# Mutations in a minibinder designed against DsrE

The target was the sulfur reduction protein DsrE from Pseudomonadota.

Target sequence: MRLGIVITDEAFAAHASGLLDAAIARGWKVQCFLTDTGVNLLADAGFLERARAHPDTVTVCEHSVEHHAAGRFGREGLAGPVVFGGQYQNAQLAHLCDQVLVF

Starting binder sequence: GVEASKTLKIGDVEATLEVDKDRNATATVKVDGQEFTATFKLPDSIPIAAIAKMKMAPAADGIAAIFDLDDFAVMLLRDPKDPNKLKPVIFKDQ

The two are predicted to dock like this:
Amino acid sequence: MRLGIVITDEAFAAHASGLLDAAIARGWKVQCFLTDTGVNLLADAGFLERARAHPDTVTVCEHSVEHHAAGRFGREGLAGPVVFGGQYQNAQLAHLCDQVLVF
Amino acid sequence: GVEASKTLKIGDVEATLEVDKDRNATATVKVDGQEFTATFKLPDSIPIAAIAKMKMAPAADGIAAIFDLDDFAVMLLRDPKDPNKLKPVIFKDQ
């Protein structure tokens, strides 16, 4: 099973973290895309810890970081475990995943 | 009427799943002194009798309960904008 998780709203940090944990515990492949205010999950210590523990699982929209992060973080602080991308990566997620949840 | 029912506990979470003859499933989750309900349609590929073999996985952040039903996982998601509401999501597990 390959699960896609799209986070568009920063209110859903708990859901993103919990779904990552649950999917990984089941041996599922998981891809998470952060866009709009959802990019601010990277300022949540618990979520960031999970992104670092599972490299290449989390992709963040560069445009949304520029517009919604308010300088709290940038590419240099997150390079390595987090992939910076855009709507092309979101479209690939929708194509490749067996199921996609949007929050 | 209820055609199949099972109650499971993990830690402080108690959950009951009841399924009627029309495959309407009602999950009742008790946690932290509160009770939540969610309803979903049992996938046609799952025999109602399989409820007797249902397992529950530990809860996770934002997820009130996780059930393993045959080849499916059912997760009851909390709503951050309505703390009394659960959203059921069904996954086909491979």

All structures and binding outcomes reported here were computed rather than measured.

1. The first variant had lysine in place of binder Ala57, a strand residue that only grazed target Arg26. The predicted result was a large loss of binding against the starting design, which remained the parent sequence. The variant could not be placed reliably on the target, possibly because the new positive charge repelled Arg26.

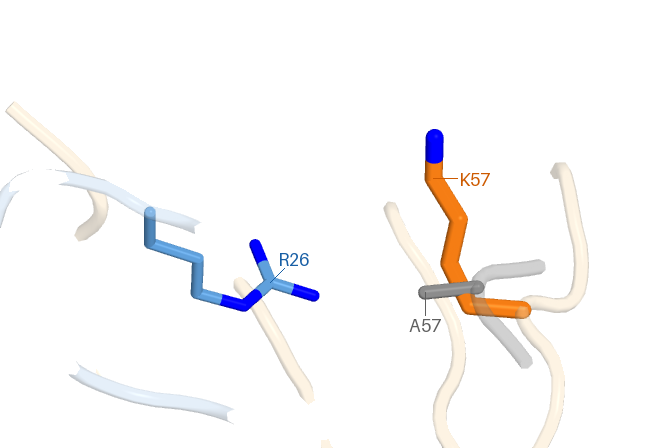
Lysine (orange) in place of binder Ala57 (gray), with target Arg26 (blue). In every panel, a dashed line is a polar contact in that particular model; the text goes by what most predictions agree on, which may be fewer bonds.

2. Proline was tried in place of Asp61, a loop residue that lay against target Ala14 and formed a salt bridge with target Arg50. This variant was predicted to bind better and became the parent sequence. Pro61 gave up the salt bridge but touched both Ala14 and Gly18 of the target. Its compact ring probably suited the helix surface at these small residues, and may have stiffened the loop.

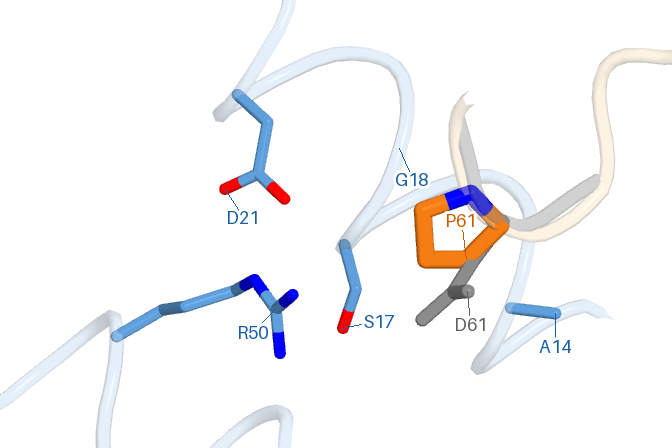
Proline in place of Asp61, with target Ala14, Gly18 and Arg50.

3. This variant had methionine in place of Ala73, a strand residue touching target Trp28, and threonine in place of Pro80, a loop residue touching target Ala11, Phe12 and His15. Predicted binding after these mutations was far weaker. Met73 additionally reached target Arg26, but Thr80 kept only Phe12. Binder Met75 replaced Ile63 against target Leu19, and binder Met75 and Asp93 no longer rested on Trp28. Either crowding near Trp28 or loss of the proline's fit could have been responsible.

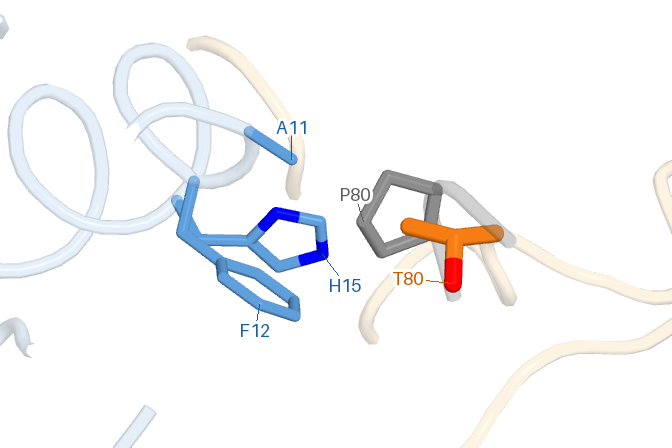
Threonine in place of Pro80, with target Ala11, Phe12 and His15.

4. Serine in place of Asp68 was combined with phenylalanine in place of Leu77, both on strands. Asp68 had formed a salt bridge with target Arg26, and Leu77 had touched target His15 and Phe103. Overall, the prediction was much poorer binding, and no dependable bound structure emerged. The lost charge pair and the bulkier ring were both plausible causes.

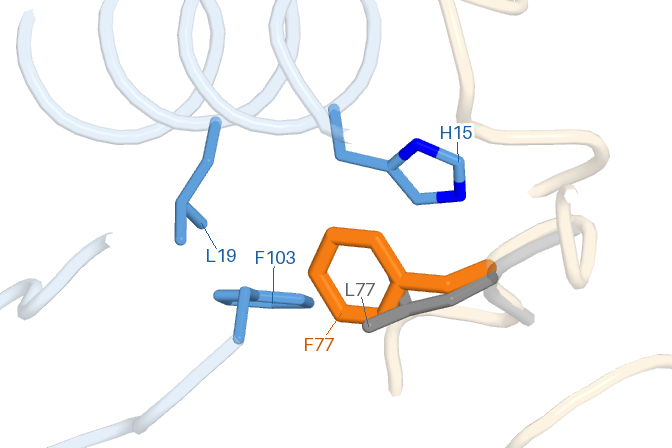
Phenylalanine in place of Leu77, with target His15, Leu19 and Phe103.

5. Methionine was put in place of Ile90, a strand residue whose backbone hydrogen-bonded to target Gln99. Predicted affinity was similar to that of the parent sequence, which was kept. Met90 made the same bond, consistent with a contact that depended little on the side chain.

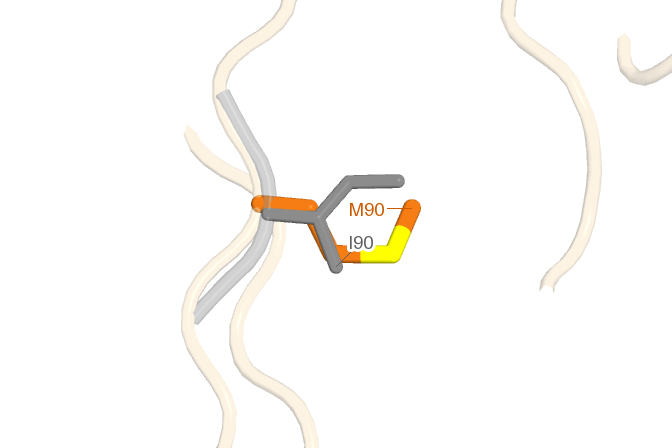
Methionine in place of Ile90, with no target residue near enough to be drawn.

6. This variant carried glutamine in place of Asp68, the partner of target Arg26, and phenylalanine in place of Met75, a strand residue lying on target Ala22 and Trp28. The computed verdict was a loss of binding. Gln68 made a hydrogen bond to Arg26 instead of a salt bridge. Phe75 added contacts with target Leu19 and Arg26, while binder Asp93 lost both its hydrogen bond and its packing with Trp28. The ring's wider reach apparently did not offset these losses.

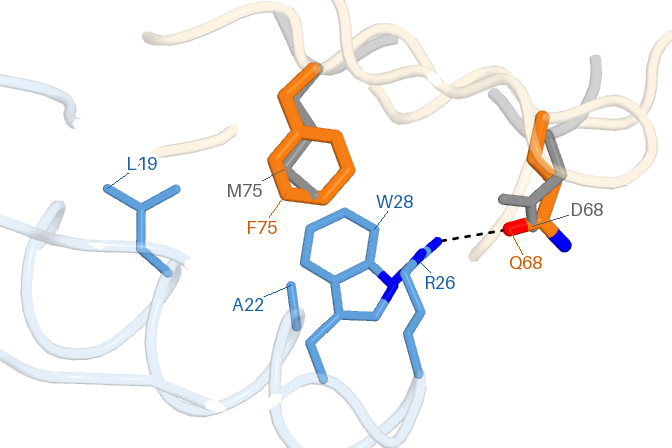
Phenylalanine in place of Met75 and glutamine in place of Asp68, with target Leu19, Ala22, Arg26 and Trp28.

7. Tyrosine was introduced in place of Gly62, a loop residue in marginal contact with target Ala14 and His15. The variant was expected to bind far worse. Tyr62 lay against both residues, and binder Asp93 gained a salt bridge with target Arg26. However, binder Pro61 came away from target Ala14 and Gly18, and binder Met75 from target Ala22. The large ring probably propped the binder off the helix.

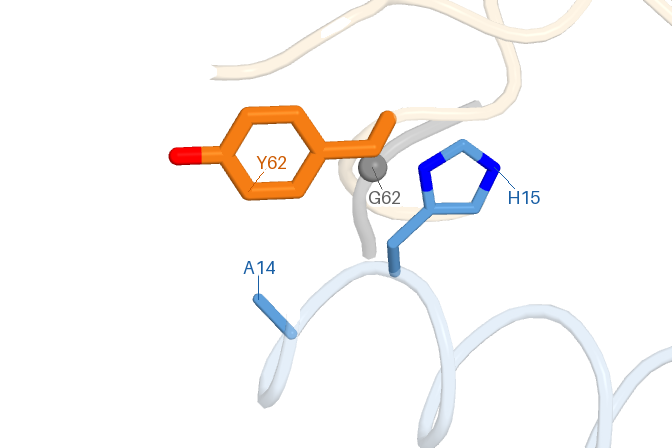
Tyrosine in place of Gly62, with target Ala14 and His15.

8. One strand received isoleucine in place of Val89 and asparagine in place of Phe91. Val89 had touched target Leu101, while Phe91 had covered target Met1, Leu3, Trp28, Gln99 and Leu101. Modelled binding after the pair was weaker. Ile89 spread onto Leu3, Trp28 and Gln99, but Asn91 kept only Met1 and Trp28. The binder shifted, gaining contacts with target Leu19 and Arg26 and losing contacts with target Gly18. A polar amide may have suited this largely hydrophobic patch poorly, although neither mutation was tested alone.

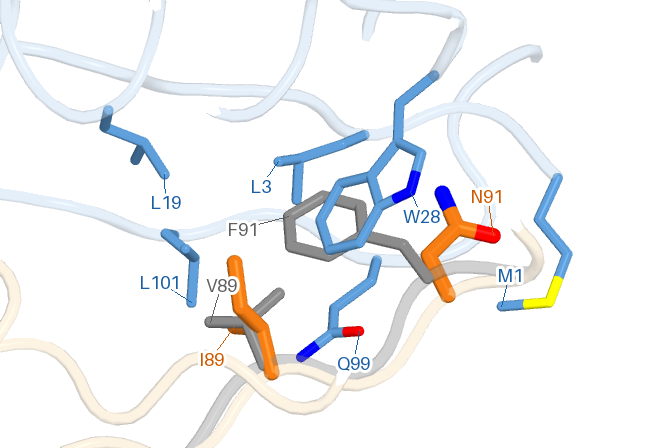
Asparagine in place of Phe91 and isoleucine in place of Val89, with the earlier binder overlaid on the new pose and target Met1, Leu3, Trp28, Gln99 and Leu101.

9. Lysine was tried in place of Met75, which rested on target Ala22 and Trp28. The upshot was much poorer predicted binding, with no reliable placement on the target. The likely reason was the cost of burying a charge on a nonpolar surface close to the positive target Arg26.

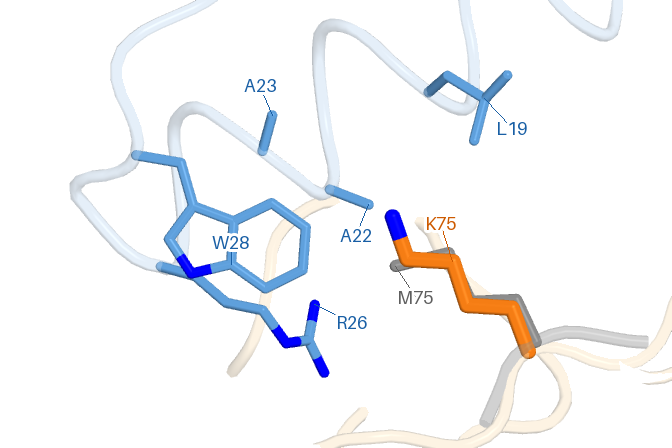
Lysine in place of Met75, overlaid on the earlier pose, with target Leu19, Ala22, Arg26 and Trp28.

10. This variant had valine in place of Pro61, which touched target Ala14 and Gly18, and isoleucine in place of Pro80, which touched target Ala11, Phe12 and His15. Computed affinity was far lower than for the parent sequence, and the bound arrangement was uncertain. Both replacements were nonpolar, suggesting that proline's shape or rigidity mattered in at least one loop.

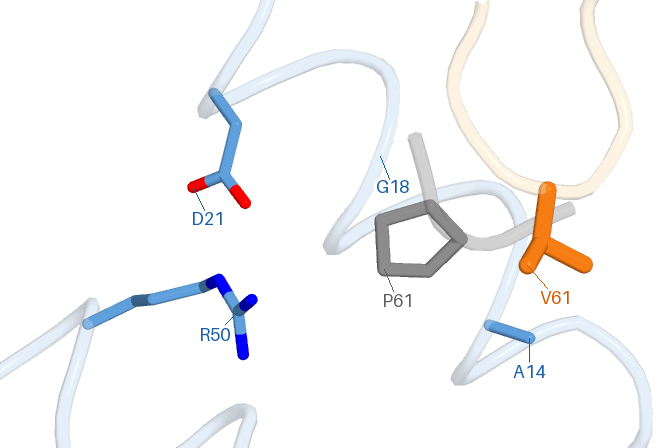
Valine in place of Pro61, with target Ala14, Gly18, Asp21 and Arg50.

11. Leucine was put in place of Phe91, which contacted target Met1, Leu3, Trp28, Gln99 and Leu101. The prediction was a gain in binding, and the variant became the parent sequence. Leu91 retained all those partners except Met1, although binder Ile90 lost its backbone bond to Gln99. The contacts alone did not explain the gain; a smaller hydrophobic side chain may have fitted more easily.

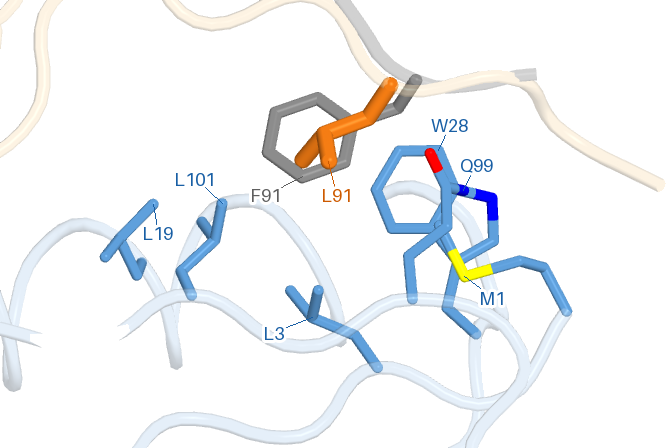
Leucine in place of Phe91, with target Met1, Leu3, Trp28, Gln99 and Leu101.

12. Leucine was next tried in place of Val89, which lay against target Leu101. This variant was modelled to bind about equally well and was not adopted. Leu89 kept that contact, while binder Met75 lost touch with target Trp28. The longer side chain found no new partner, which may explain the lack of benefit.

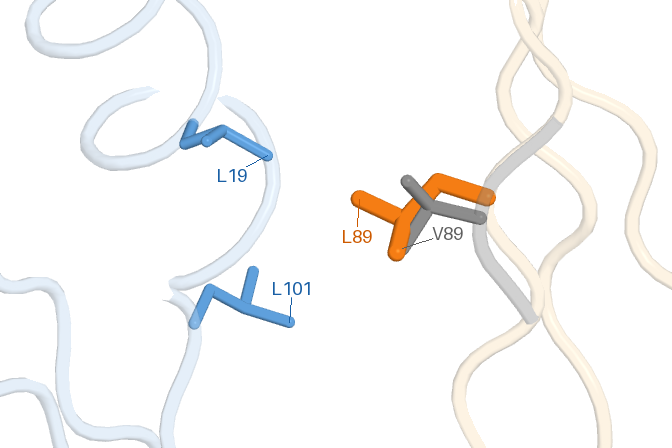
Leucine in place of Val89, with target Leu19 and Leu101.

13. Histidine in place of Arg78 was paired with leucine in place of Lys87, both on strands. The Arg78 backbone had hydrogen-bonded to target His15, whereas Lys87 had made no lasting contact. Predicted binding after these mutations was stronger, and both entered the parent sequence. His78 preserved the backbone bond, and Leu87 settled against target Phe12. That new hydrophobic contact was a plausible contributor, but the two effects were not separated.

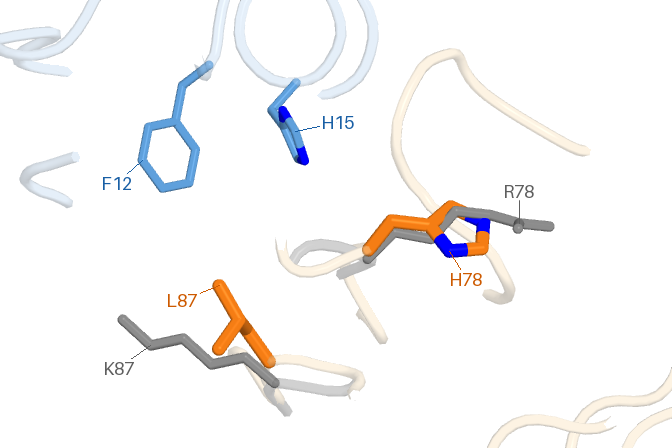
Histidine in place of Arg78 and leucine in place of Lys87, with target Phe12 and His15.

14. This variant had tyrosine in place of Ile66, a strand residue that brushed target Ala22 and Arg26, and phenylalanine in place of His78, whose backbone bonded to target His15. The net prediction was much poorer binding. Tyr66 met Ala22, Phe78 kept the bond, and binder Asp70 gained a backbone hydrogen bond to Arg26. However, binder Ile63, Met75 and Leu91 lost contact with target Leu19, Trp28 and Gln99, respectively. Added aromatic bulk may have disturbed the wider fit.

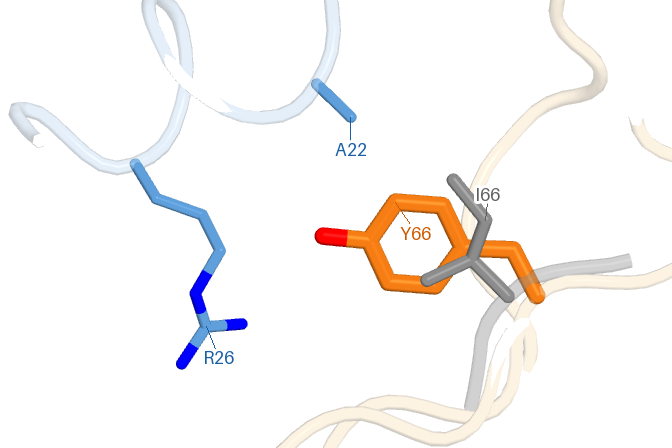
Tyrosine in place of Ile66, with target Ala22 and Arg26.

15. Serine in place of Pro80 was combined with leucine in place of Lys92. Pro80 had sat against target Ala11, Phe12 and His15, and the strand backbone at Lys92 had hydrogen-bonded to target Gln99. Expected affinity was far below that of the parent sequence, and no trustworthy complex was obtained. This again pointed to a need for Pro80, though loss of the lysine could also have contributed.

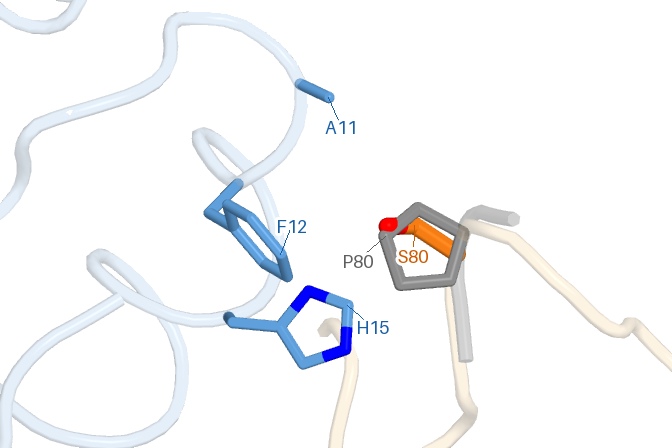
Serine in place of Pro80, with target Ala11, Phe12 and His15.

16. Tyrosine was introduced in place of Lys92, which met target Gln99 through its backbone. The computed result was a loss of binding. Tyr92 made the same hydrogen bond, so the contacts left the decline unexplained.

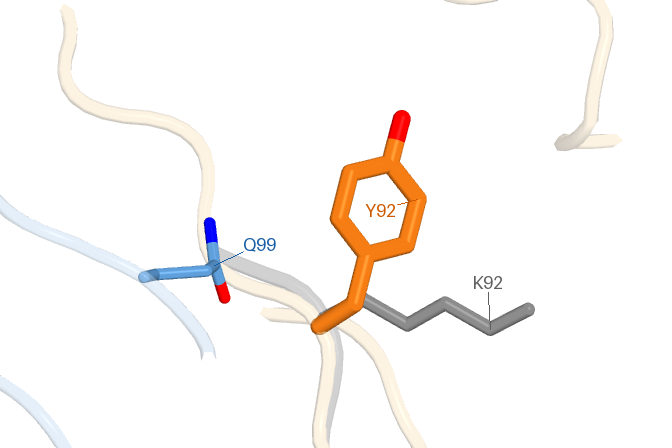
Tyrosine in place of Lys92, with target Gln99.

17. Tyrosine was put in place of Ala60, a loop residue resting on target Gly18. The variant was predicted to bind about as well as the parent sequence, which was retained. Tyr60 additionally reached target Asp21 and Ala22, while binder Met75 lost its contact with Ala22. The gains and the loss may have cancelled out.

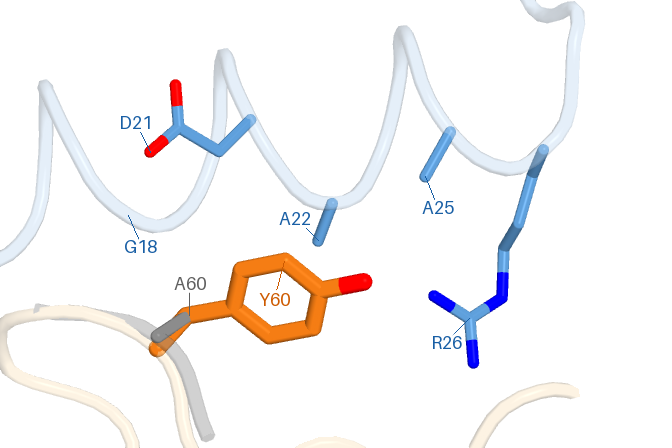
Tyrosine in place of Ala60, with target Gly18, Asp21 and Ala22.

The best design was variant 13, which carried Pro61, His78, Leu87 and Leu91. It was predicted to bind far better than the starting design, and its interface was modelled with confidence.

Final binder sequence: GVEASKTLKIGDVEATLEVDKDRNATATVKVDGQEFTATFKLPDSIPIAAIAKMKMAPAAPGIAAIFDLDDFAVMLLHDPKDPNKLLPVILKDQ

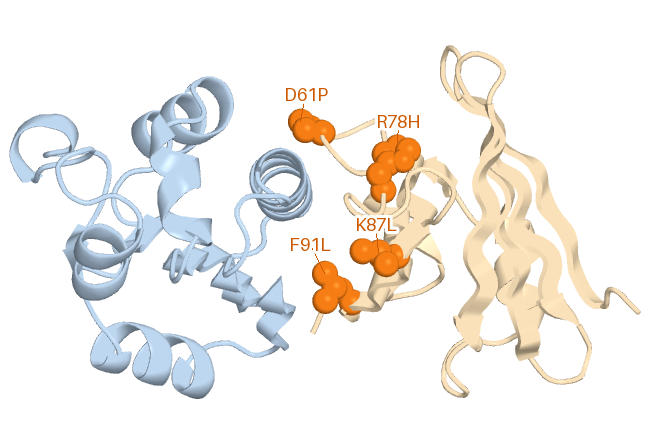
The final complex, with the target in pale blue, the binder in pale orange and the mutated side chains as orange spheres.

The predictions favored compact nonpolar side chains along the target helix: binder Ala60, Pro61 and Ile63 around target Gly18, and Met75 against target Ala22 and the nearby Trp28. Binder Pro80 and Leu87 covered target Phe12, and every variant lacking Pro80 fared far worse, although each carried a second mutation. Binder Leu77, Val89 and Leu91 covered the hydrophobic surface formed by target Leu3, Leu101 and Phe103, with leucine preferred to phenylalanine at position 91.

The favored design also kept salt bridges from binder Asp68 and Lys81 to target Arg26 and Asp9, respectively. Binder Asp93 hydrogen-bonded to target Trp28, as did the backbone at positions 78 and 92 to target His15 and Gln99. The predictions argued against lysine at binder positions 57 and 75, tyrosine at 62 and 92, and, more generally, bulk that gained new contacts by displacing existing ones.